The surface this binder covers on its target, a RES domain-containing protein, lies where a short strand runs beside a helix. Methionine, isoleucine, alanine and tryptophan side chains give it a hydrophobic middle, while aspartates, a histidine and exposed backbone offer polar partners around it.

Target sequence: MILYRLIKSDFVHDAWSGQGARLYGGRWNHKGTSAVYVSTQISLATLEILVHLNQERLLNHYNLFSIEISDKQVMRLPLEHLPDDWQSDPAPTSTMDIGTAWLTDNASVALLIPSCVIPYEYNAIINPNHPQFTKAINSIKPLDFSFDARLK

The starting design, a 92-residue minibinder: MDKKILVSIVKFFIEHIKNKGIRKLGFIILEESVEEDNLDFLLGAIKLALTQNFDKEDAKEMIEEFEKAAENDDEEGAVAFFEKYKDKLIKR

Folding the sequences together gives this model.
């Protein structure tokens, strides 16, 4: 399975360590737990950025990466199994507890989770501490990518 | 070893996870381990269940015991694991 990550150019050197999520937390992880947030589609990754931008002029200086994860290392958490408050803003402890438990127990390299933006589509979290993530690192590649000028 | 024995043991410990969302995650992992015939997912499911039900040090020892039994195809070891630890899940 190919997964995609858009990241600001200033943070490219640390794109796959999970340090940002460890420091600040995320919807699917508590502070103190490393996770890498990725998307199943480049368009979904773009939407995830856009919903957090205050002004459209901020859609600049992003780098796009792809990573290949073995299908045997991809689990899926379907929409019908999510807690009732999973889409809450701010992010609820319920989704943080689920993702942190999965990250801590090294169950798989990637977990597909519904997008809050488009719930019929999947984002994923990657466990950078999973023993089999080292194999996936060799598949990481930058993609030649620019946002359409009409999005800026 | 009959993998149904391992699945039944893992299911027992998952059922005792107090957090509903994490318990559901445990069952999803277990179901995928059976469907894909994937030992790593089975081990992931028991790791999740034990870390949710026991403290870190006890869970670590229990995980190592279960992994050894499962990886060595040791049915007696798996049953002994279950008998040794099943009663430590007494809930208030």
């Amino acid at each position: 399975m190919i997964l995609y990550r858009l990241i600001k150019s200033d943070f490219v050197h640390d794109a796959w360590s999970g340090q940002g999520a460890r420091l600040y937390g995320g919807r699917w992880n508590h502070k103190g737990t490393s996770a890498v947030y990725v998307s199943t589609q480049i368009s979904l990754a773009t939407l995830e950025i856009l919903v957090h931008l205050n002004q459209e002029r901020l859609l600049n200086h992003y780098n796009l990466f792809s990573i290949e994860i073995s299908d045997k290392q991809v689990m899926r958490l379907p929409l019908e199994h999510l807690p009732d408050d999973w889409q809450s803003d701010p992010a609820p402890t319920s989704t943080m507890d689920i993702g942190t438990a999965w990250l801590t127990d090294n169950a798989s390299v990637a977990l597909l989770i519904p997008s809050c933006v488009i719930p019929y589509e999947y984002n994923a979290i990657i466990n950078p501490n999973h023993p089999q993530f080292t194999k996936a690192i060799n598949s990481i590649k930058p993609l030649d990518f620019s946002f359409d000028a009409r999005l800026k | 070893m009959d993998k149904k024995i391992l699945v039944s043991i893992v299911k027992f410990f998952i059922e005792h996870i107090k957090n509903k969302g994490i318990r559901k995650l445990g069952f999803i992992i277990l179901e995928e381990s059976v469907e894909e015939d994937n030992l790593d997912f089975l081990l992931g499911a028991i790791k999740l269940a034990l870390t949710q039900n026991f403290d870190k040090e006890d869970a670590k020892e229990m995980i190592e015991e279960f992994e050894k039994a499962a990886e060595n195809d040791d049915e007696e070891g798996a049953v002994a694991f279950f008998e040794k630890y099943k009663d430590k899940l007494i809930k208030r």

The binder met this surface mainly through its second and third helices. Every structure and binding effect described here was predicted by computation, not measured. Each round applied an edit to the working design, meaning the best design so far.

Round 1 tried I28L in the binder's second helix, where Ile28 rested against target His81. Predicted affinity was similar to the starting design's, so the edit was not kept. Leucine lay against target Leu77 and Pro78 instead, apparently an even trade.

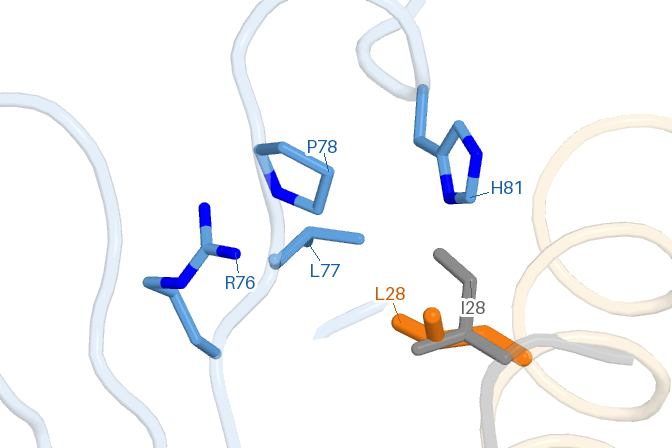
I28L near target Leu77, Pro78 and His81, with the old side chain in gray, the new one in orange and target residues in blue. The close-ups each come from a single predicted structure, whose polar contacts are dashed; a bond that most other predictions lack is treated as absent in the text.

Round 2 made L25I in the same helix, where Leu25 leaned on target Trp102. With this edit, the complex was expected to be far less stable. The binder could no longer be placed reliably on the target. Isoleucine is just as hydrophobic but branches closer to the backbone, which suggests that shape mattered here.

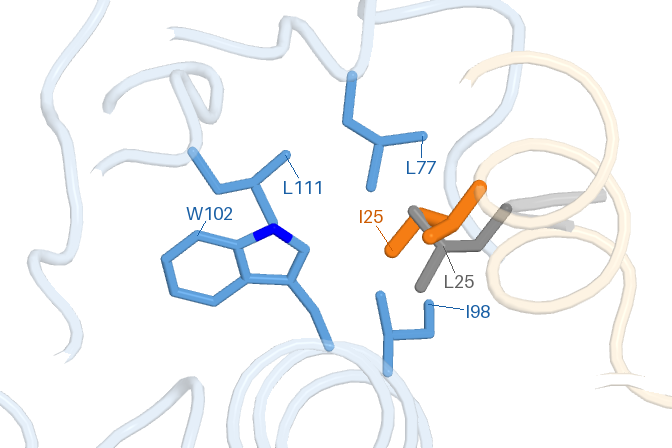
L25I with target Leu77, Ile98, Trp102 and Leu111.

In round 3, I22R replaced a second-helix isoleucine that lay across target Asp97, Ile98 and Ala101. Affinity was estimated to be far lower than the working design's, and no dependable bound arrangement emerged. A long, charged side chain probably suited this partly hydrophobic spot poorly, despite the nearby aspartate.

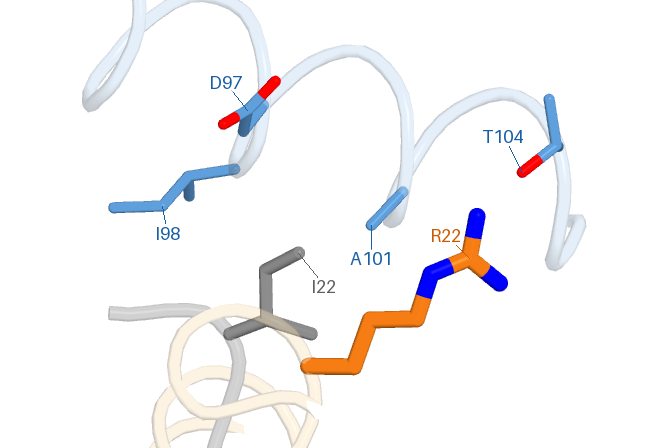
I22R beside target Asp97, Ile98, Ala101 and Thr104.

Round 4 returned to binder Leu25, the partner of target Trp102, with L25R. The edit produced a large loss in predicted binding. Again the binder's placement was uncertain, plausibly because arginine brought a charge to a site that favored leucine's hydrophobic shape.

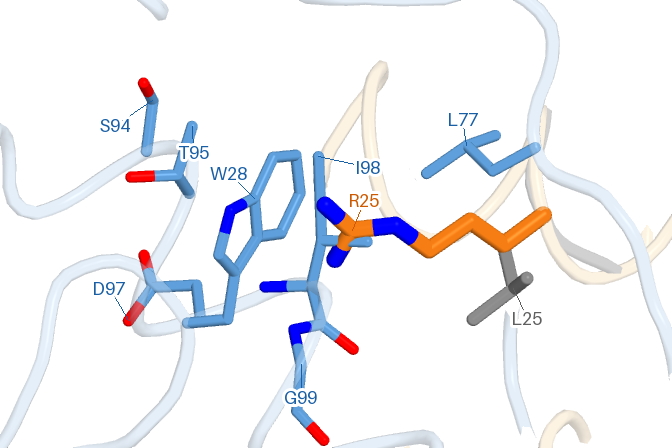
L25R, laid onto the earlier design's pose, near target Trp28, Leu77, Asp97 and Ile98.

Round 5 tested I29M, at a second-helix position touching target Met75. Following this edit, modelled binding was greatly enhanced, and it entered the working design. Met29 kept that contact and also reached target Asp105, perhaps because an unbranched, flexible chain fitted better. Binder Glu32 and Lys47 gained hydrogen bonds to the backbone of target Arg76 and Asp105, respectively, although binder Leu48 stopped packing against Asp105.

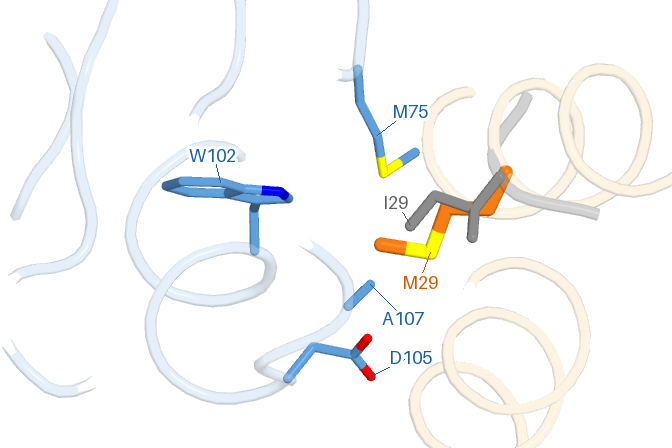
I29M among target Met75, Trp102, Asp105 and Ala107.

Round 6 moved to the third helix with D40L, where Asp40 only grazed target Gln73 and Ala107. The computed verdict was an impaired binder. Leucine found no lasting partner, and the hydrogen bonds from binder Glu32 and Asn38 to the backbone of target Arg76 and Lys72 disappeared. This peripheral position seemed to prefer a polar residue.

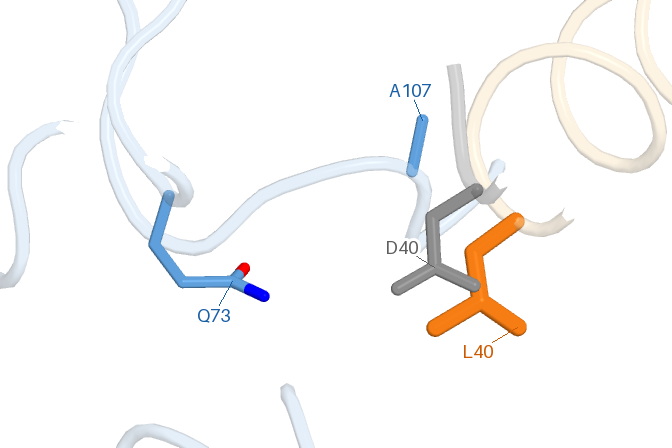
D40L near target Gln73 and Ala107.

In round 7, F41V changed the neighboring binder residue, whose ring now sat against target Met75, Ala107 and Ser108. Predicted affinity was lower than the working design's. Valine, probably too short to span the gap, made no consistent contact, and the same bonds from binder Glu32 and Asn38 were lost.

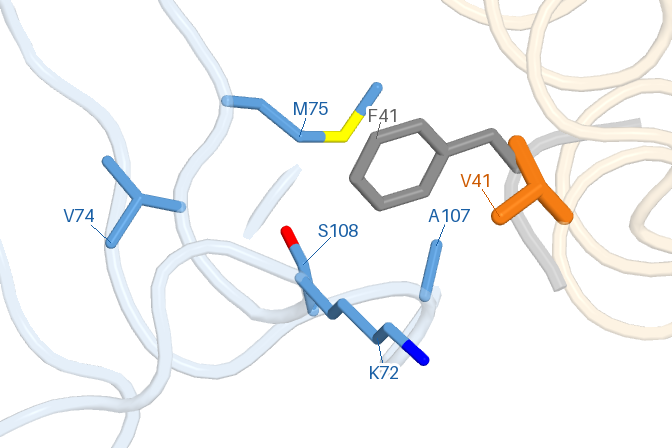
F41V with target Lys72, Met75, Ala107 and Ser108.

Round 8 tried D40E, again at the binder aspartate that brushed target Gln73 and Ala107. The complex was expected to be about as stable as before, and Asp40 stayed. Glutamate hydrogen-bonded to target Gln73 and His130 and rested on Ala107. Such bonds may only repay the cost of shedding water and immobilizing a longer chain.

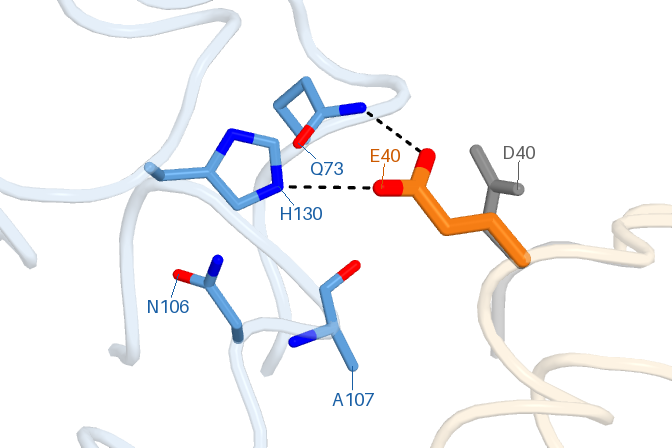
D40E beside target Gln73, Ala107 and His130.

Round 9 made K47R in the third helix, where Lys47 lay against target Asp105 and bonded to its backbone. Estimated affinity was close to the working design's, so lysine remained. Arginine kept the backbone bond, added one to target Asn106 and formed a salt bridge with Asp105, while binder Met29 lost touch with that aspartate. The changes may have cancelled out.

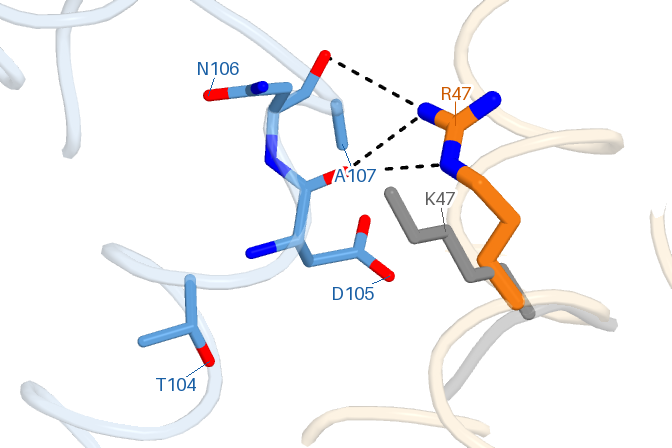
K47R alongside target Thr104, Asp105 and Asn106.

Round 10 introduced I22V, at the binder isoleucine now touching target Asp97 and Ala101. It produced essentially no net change in predicted binding and was set aside. Valine retained only the Ala101 contact, suggesting that a compact hydrophobic group was enough.

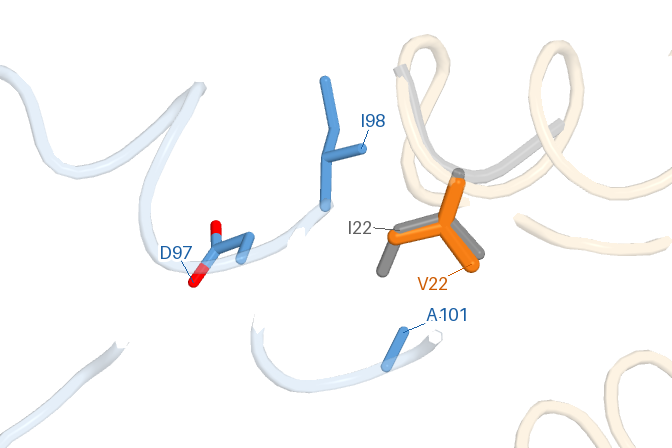
I22V with target Asp97, Ile98 and Ala101.

In round 11, I28E put a charge where binder Ile28 met target Leu77 and His81. Modelled binding was practically unaltered, and isoleucine stayed. Glutamate lay against target Pro78 and hydrogen-bonded to His81, so the position was probably exposed enough to tolerate a charge.

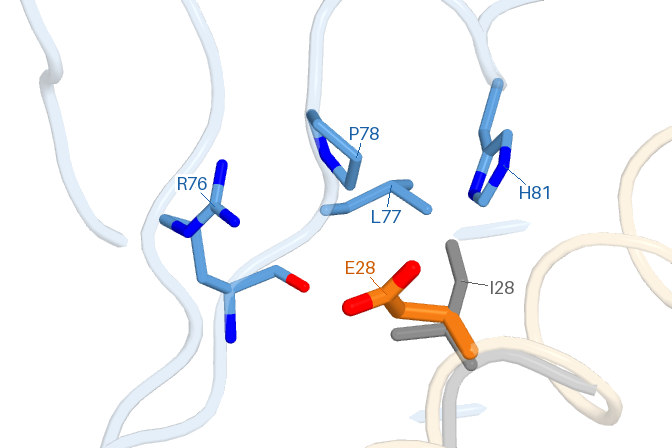
I28E near target Leu77, Pro78 and His81.

Round 12 tried I28F on that same isoleucine beside target Leu77 and His81. The prediction was a weaker binder. The ring spread over target Met75, Arg76, Leu77, Pro78 and His81, but binder Glu32 lost its bond to Arg76, and binder Met29 its contact with target Asp105. The extra bulk may have nudged the helix out of place.

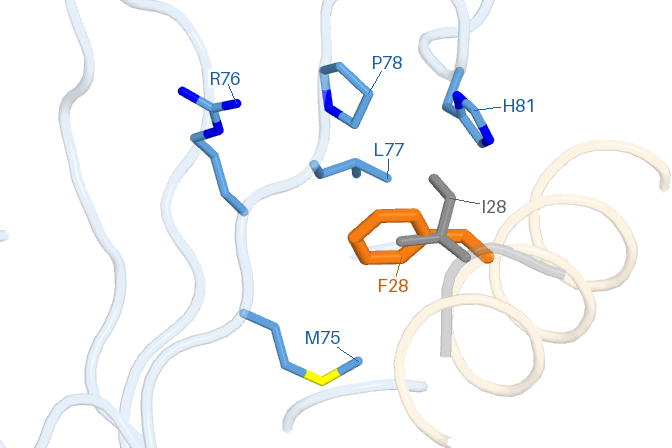
I28F with target Met75, Arg76, Leu77, Pro78 and His81.

Round 13 made L48I in the third helix, where Leu48 touched target Ala101 and used its backbone to hydrogen-bond to Asp105. Computed affinity fell below the working design's. Isoleucine preserved both interactions, so the local contacts did not explain the drop. Farther off, binder Met29 and Glu32 lost their links to target Asp105 and Arg76, hinting at a shift in how the helices sat.

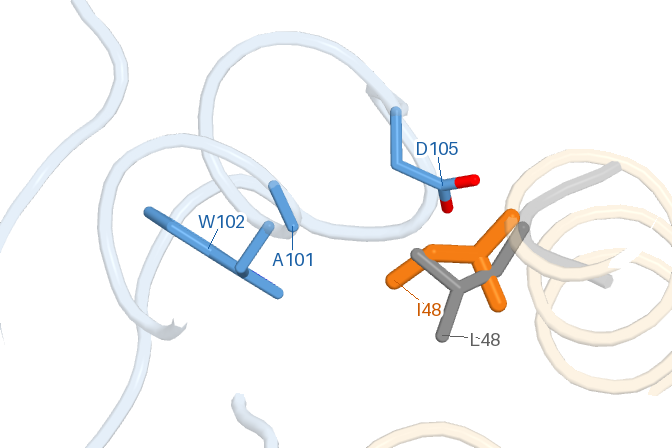
L48I beside target Ala101, Trp102 and Asp105.

Round 14 tested L48M, replacing the same leucine at target Ala101 and Asp105. With methionine there, the complex was predicted to be much less stable. The side chain touched both residues, but the backbone hydrogen bond vanished, as did the bonds from binder Glu32 and Lys47 to the target backbone and binder Met29's contact with Asp105. Leucine's particular shape probably helped keep the interface aligned.

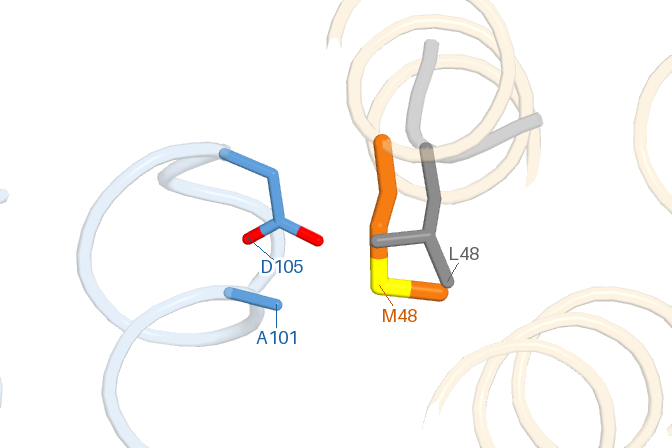
L48M next to target Ala101 and Asp105.

In round 15, E32Q altered the second-helix glutamate that bonded to the backbone of target Arg76. Affinity was estimated to be higher, and the edit joined I29M in the working design. Glutamine kept the bond, and binder Met29 now also touched target Trp102. A neutral amide can both donate and accept hydrogen bonds and is easier to remove from water than a carboxylate, which may explain the gain.

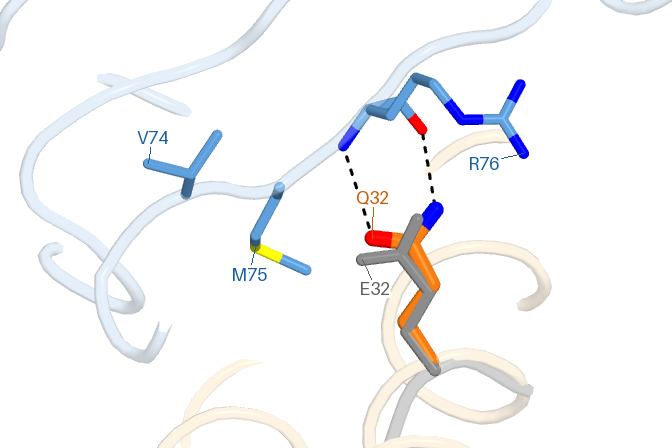
E32Q alongside target Val74, Met75 and Arg76.

Round 16 tried I22K, where binder Ile22 still rested on target Asp97 and Ala101. Introduced into the working design, it produced a loss in predicted binding. Lysine held both contacts, but binder Asn19 lost its hydrogen bond to Asp97 and binder Leu48 came away from Ala101. As with arginine, a long cationic chain seemed a poor match.

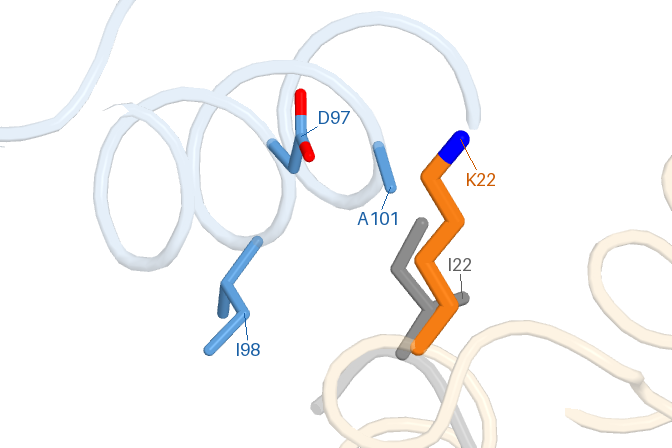
I22K near target Asp97, Ile98 and Ala101.

Round 17 made I28V, with binder Ile28 now lying against target Pro78 and His81. Afterward, computed binding was about the same, and the edit was not adopted. Valine touched those residues and target Leu77, and binder Lys24 reached His81, perhaps offsetting binder Met29's lost contacts with target Trp102 and Asp105.

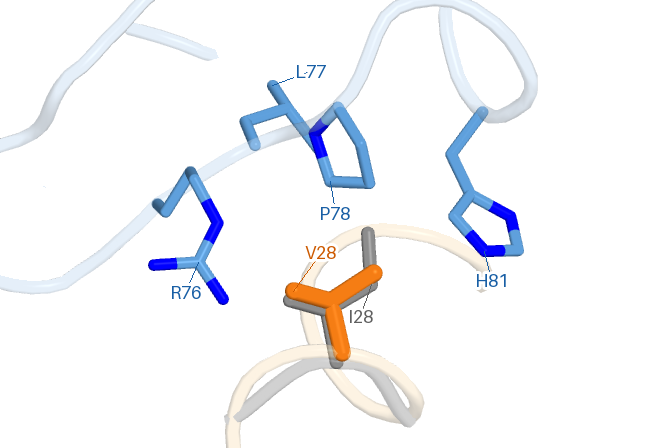
I28V beside target Leu77, Pro78 and His81.

Round 18 tested N19H in a binder loop, where Asn19 hydrogen-bonded to target Asp97. The predicted verdict was a roughly equivalent binder, so asparagine stayed. Histidine kept the bond and also leaned on Asp97, while binder Ile22 lost that contact and binder Met29 left target Asp105, apparently a balanced exchange.

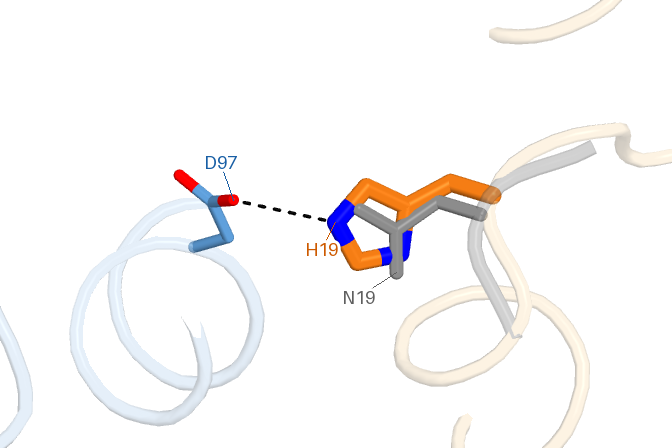
N19H with target Asp97.

The best design overall was I29M+E32Q, which had a confidently modelled interface and was predicted to bind far better than the start.

Its sequence: MDKKILVSIVKFFIEHIKNKGIRKLGFIMLEQSVEEDNLDFLLGAIKLALTQNFDKEDAKEMIEEFEKAAENDDEEGAVAFFEKYKDKLIKR

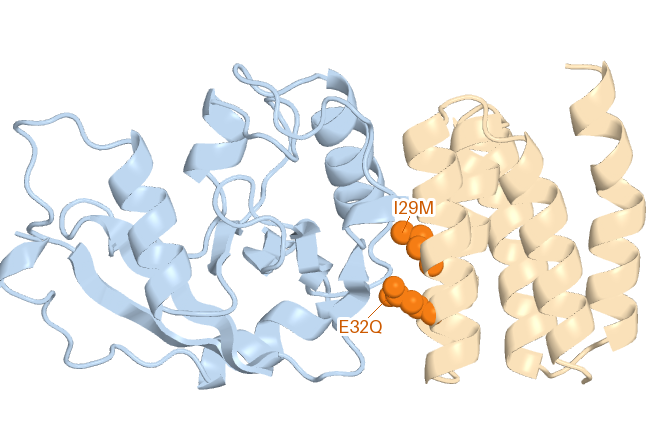
The whole final complex, with the target in pale blue, the binder in pale orange and the I29M+E32Q side chains as orange spheres.

Against this target, the predictions favor a closely fitted hydrophobic center. On the binder, that means leucine at 25 against target Ile98 and Trp102, flexible methionine at 29 across target Met75, Trp102 and Asp105, phenylalanine at 41 over target Met75 and Ser108, and leucine at 48 on target Ala101. Binder position 22 suits a compact hydrophobic residue, either isoleucine or valine.

Around that center, they favor hydrogen bonds to the target backbone: binder Gln32 to target Arg76, binder Asn38 to target Lys72, and lysine or arginine at binder position 47 to target Asp105. The binder's rim is more forgiving. Position 19 accepts asparagine or histidine facing target Asp97, 40 accepts either acidic residue, and 28 accepts isoleucine, leucine, valine or glutamate.

The predictions argue against long positive side chains at binder positions 22 and 25, leucine at 40, valine at 41 and a bulky ring at 28, and even against the conservative substitutes tried for Leu25 and Leu48. Extra contacts alone did not mean better predicted binding, especially when they came at the expense of hydrogen bonds to the target backbone.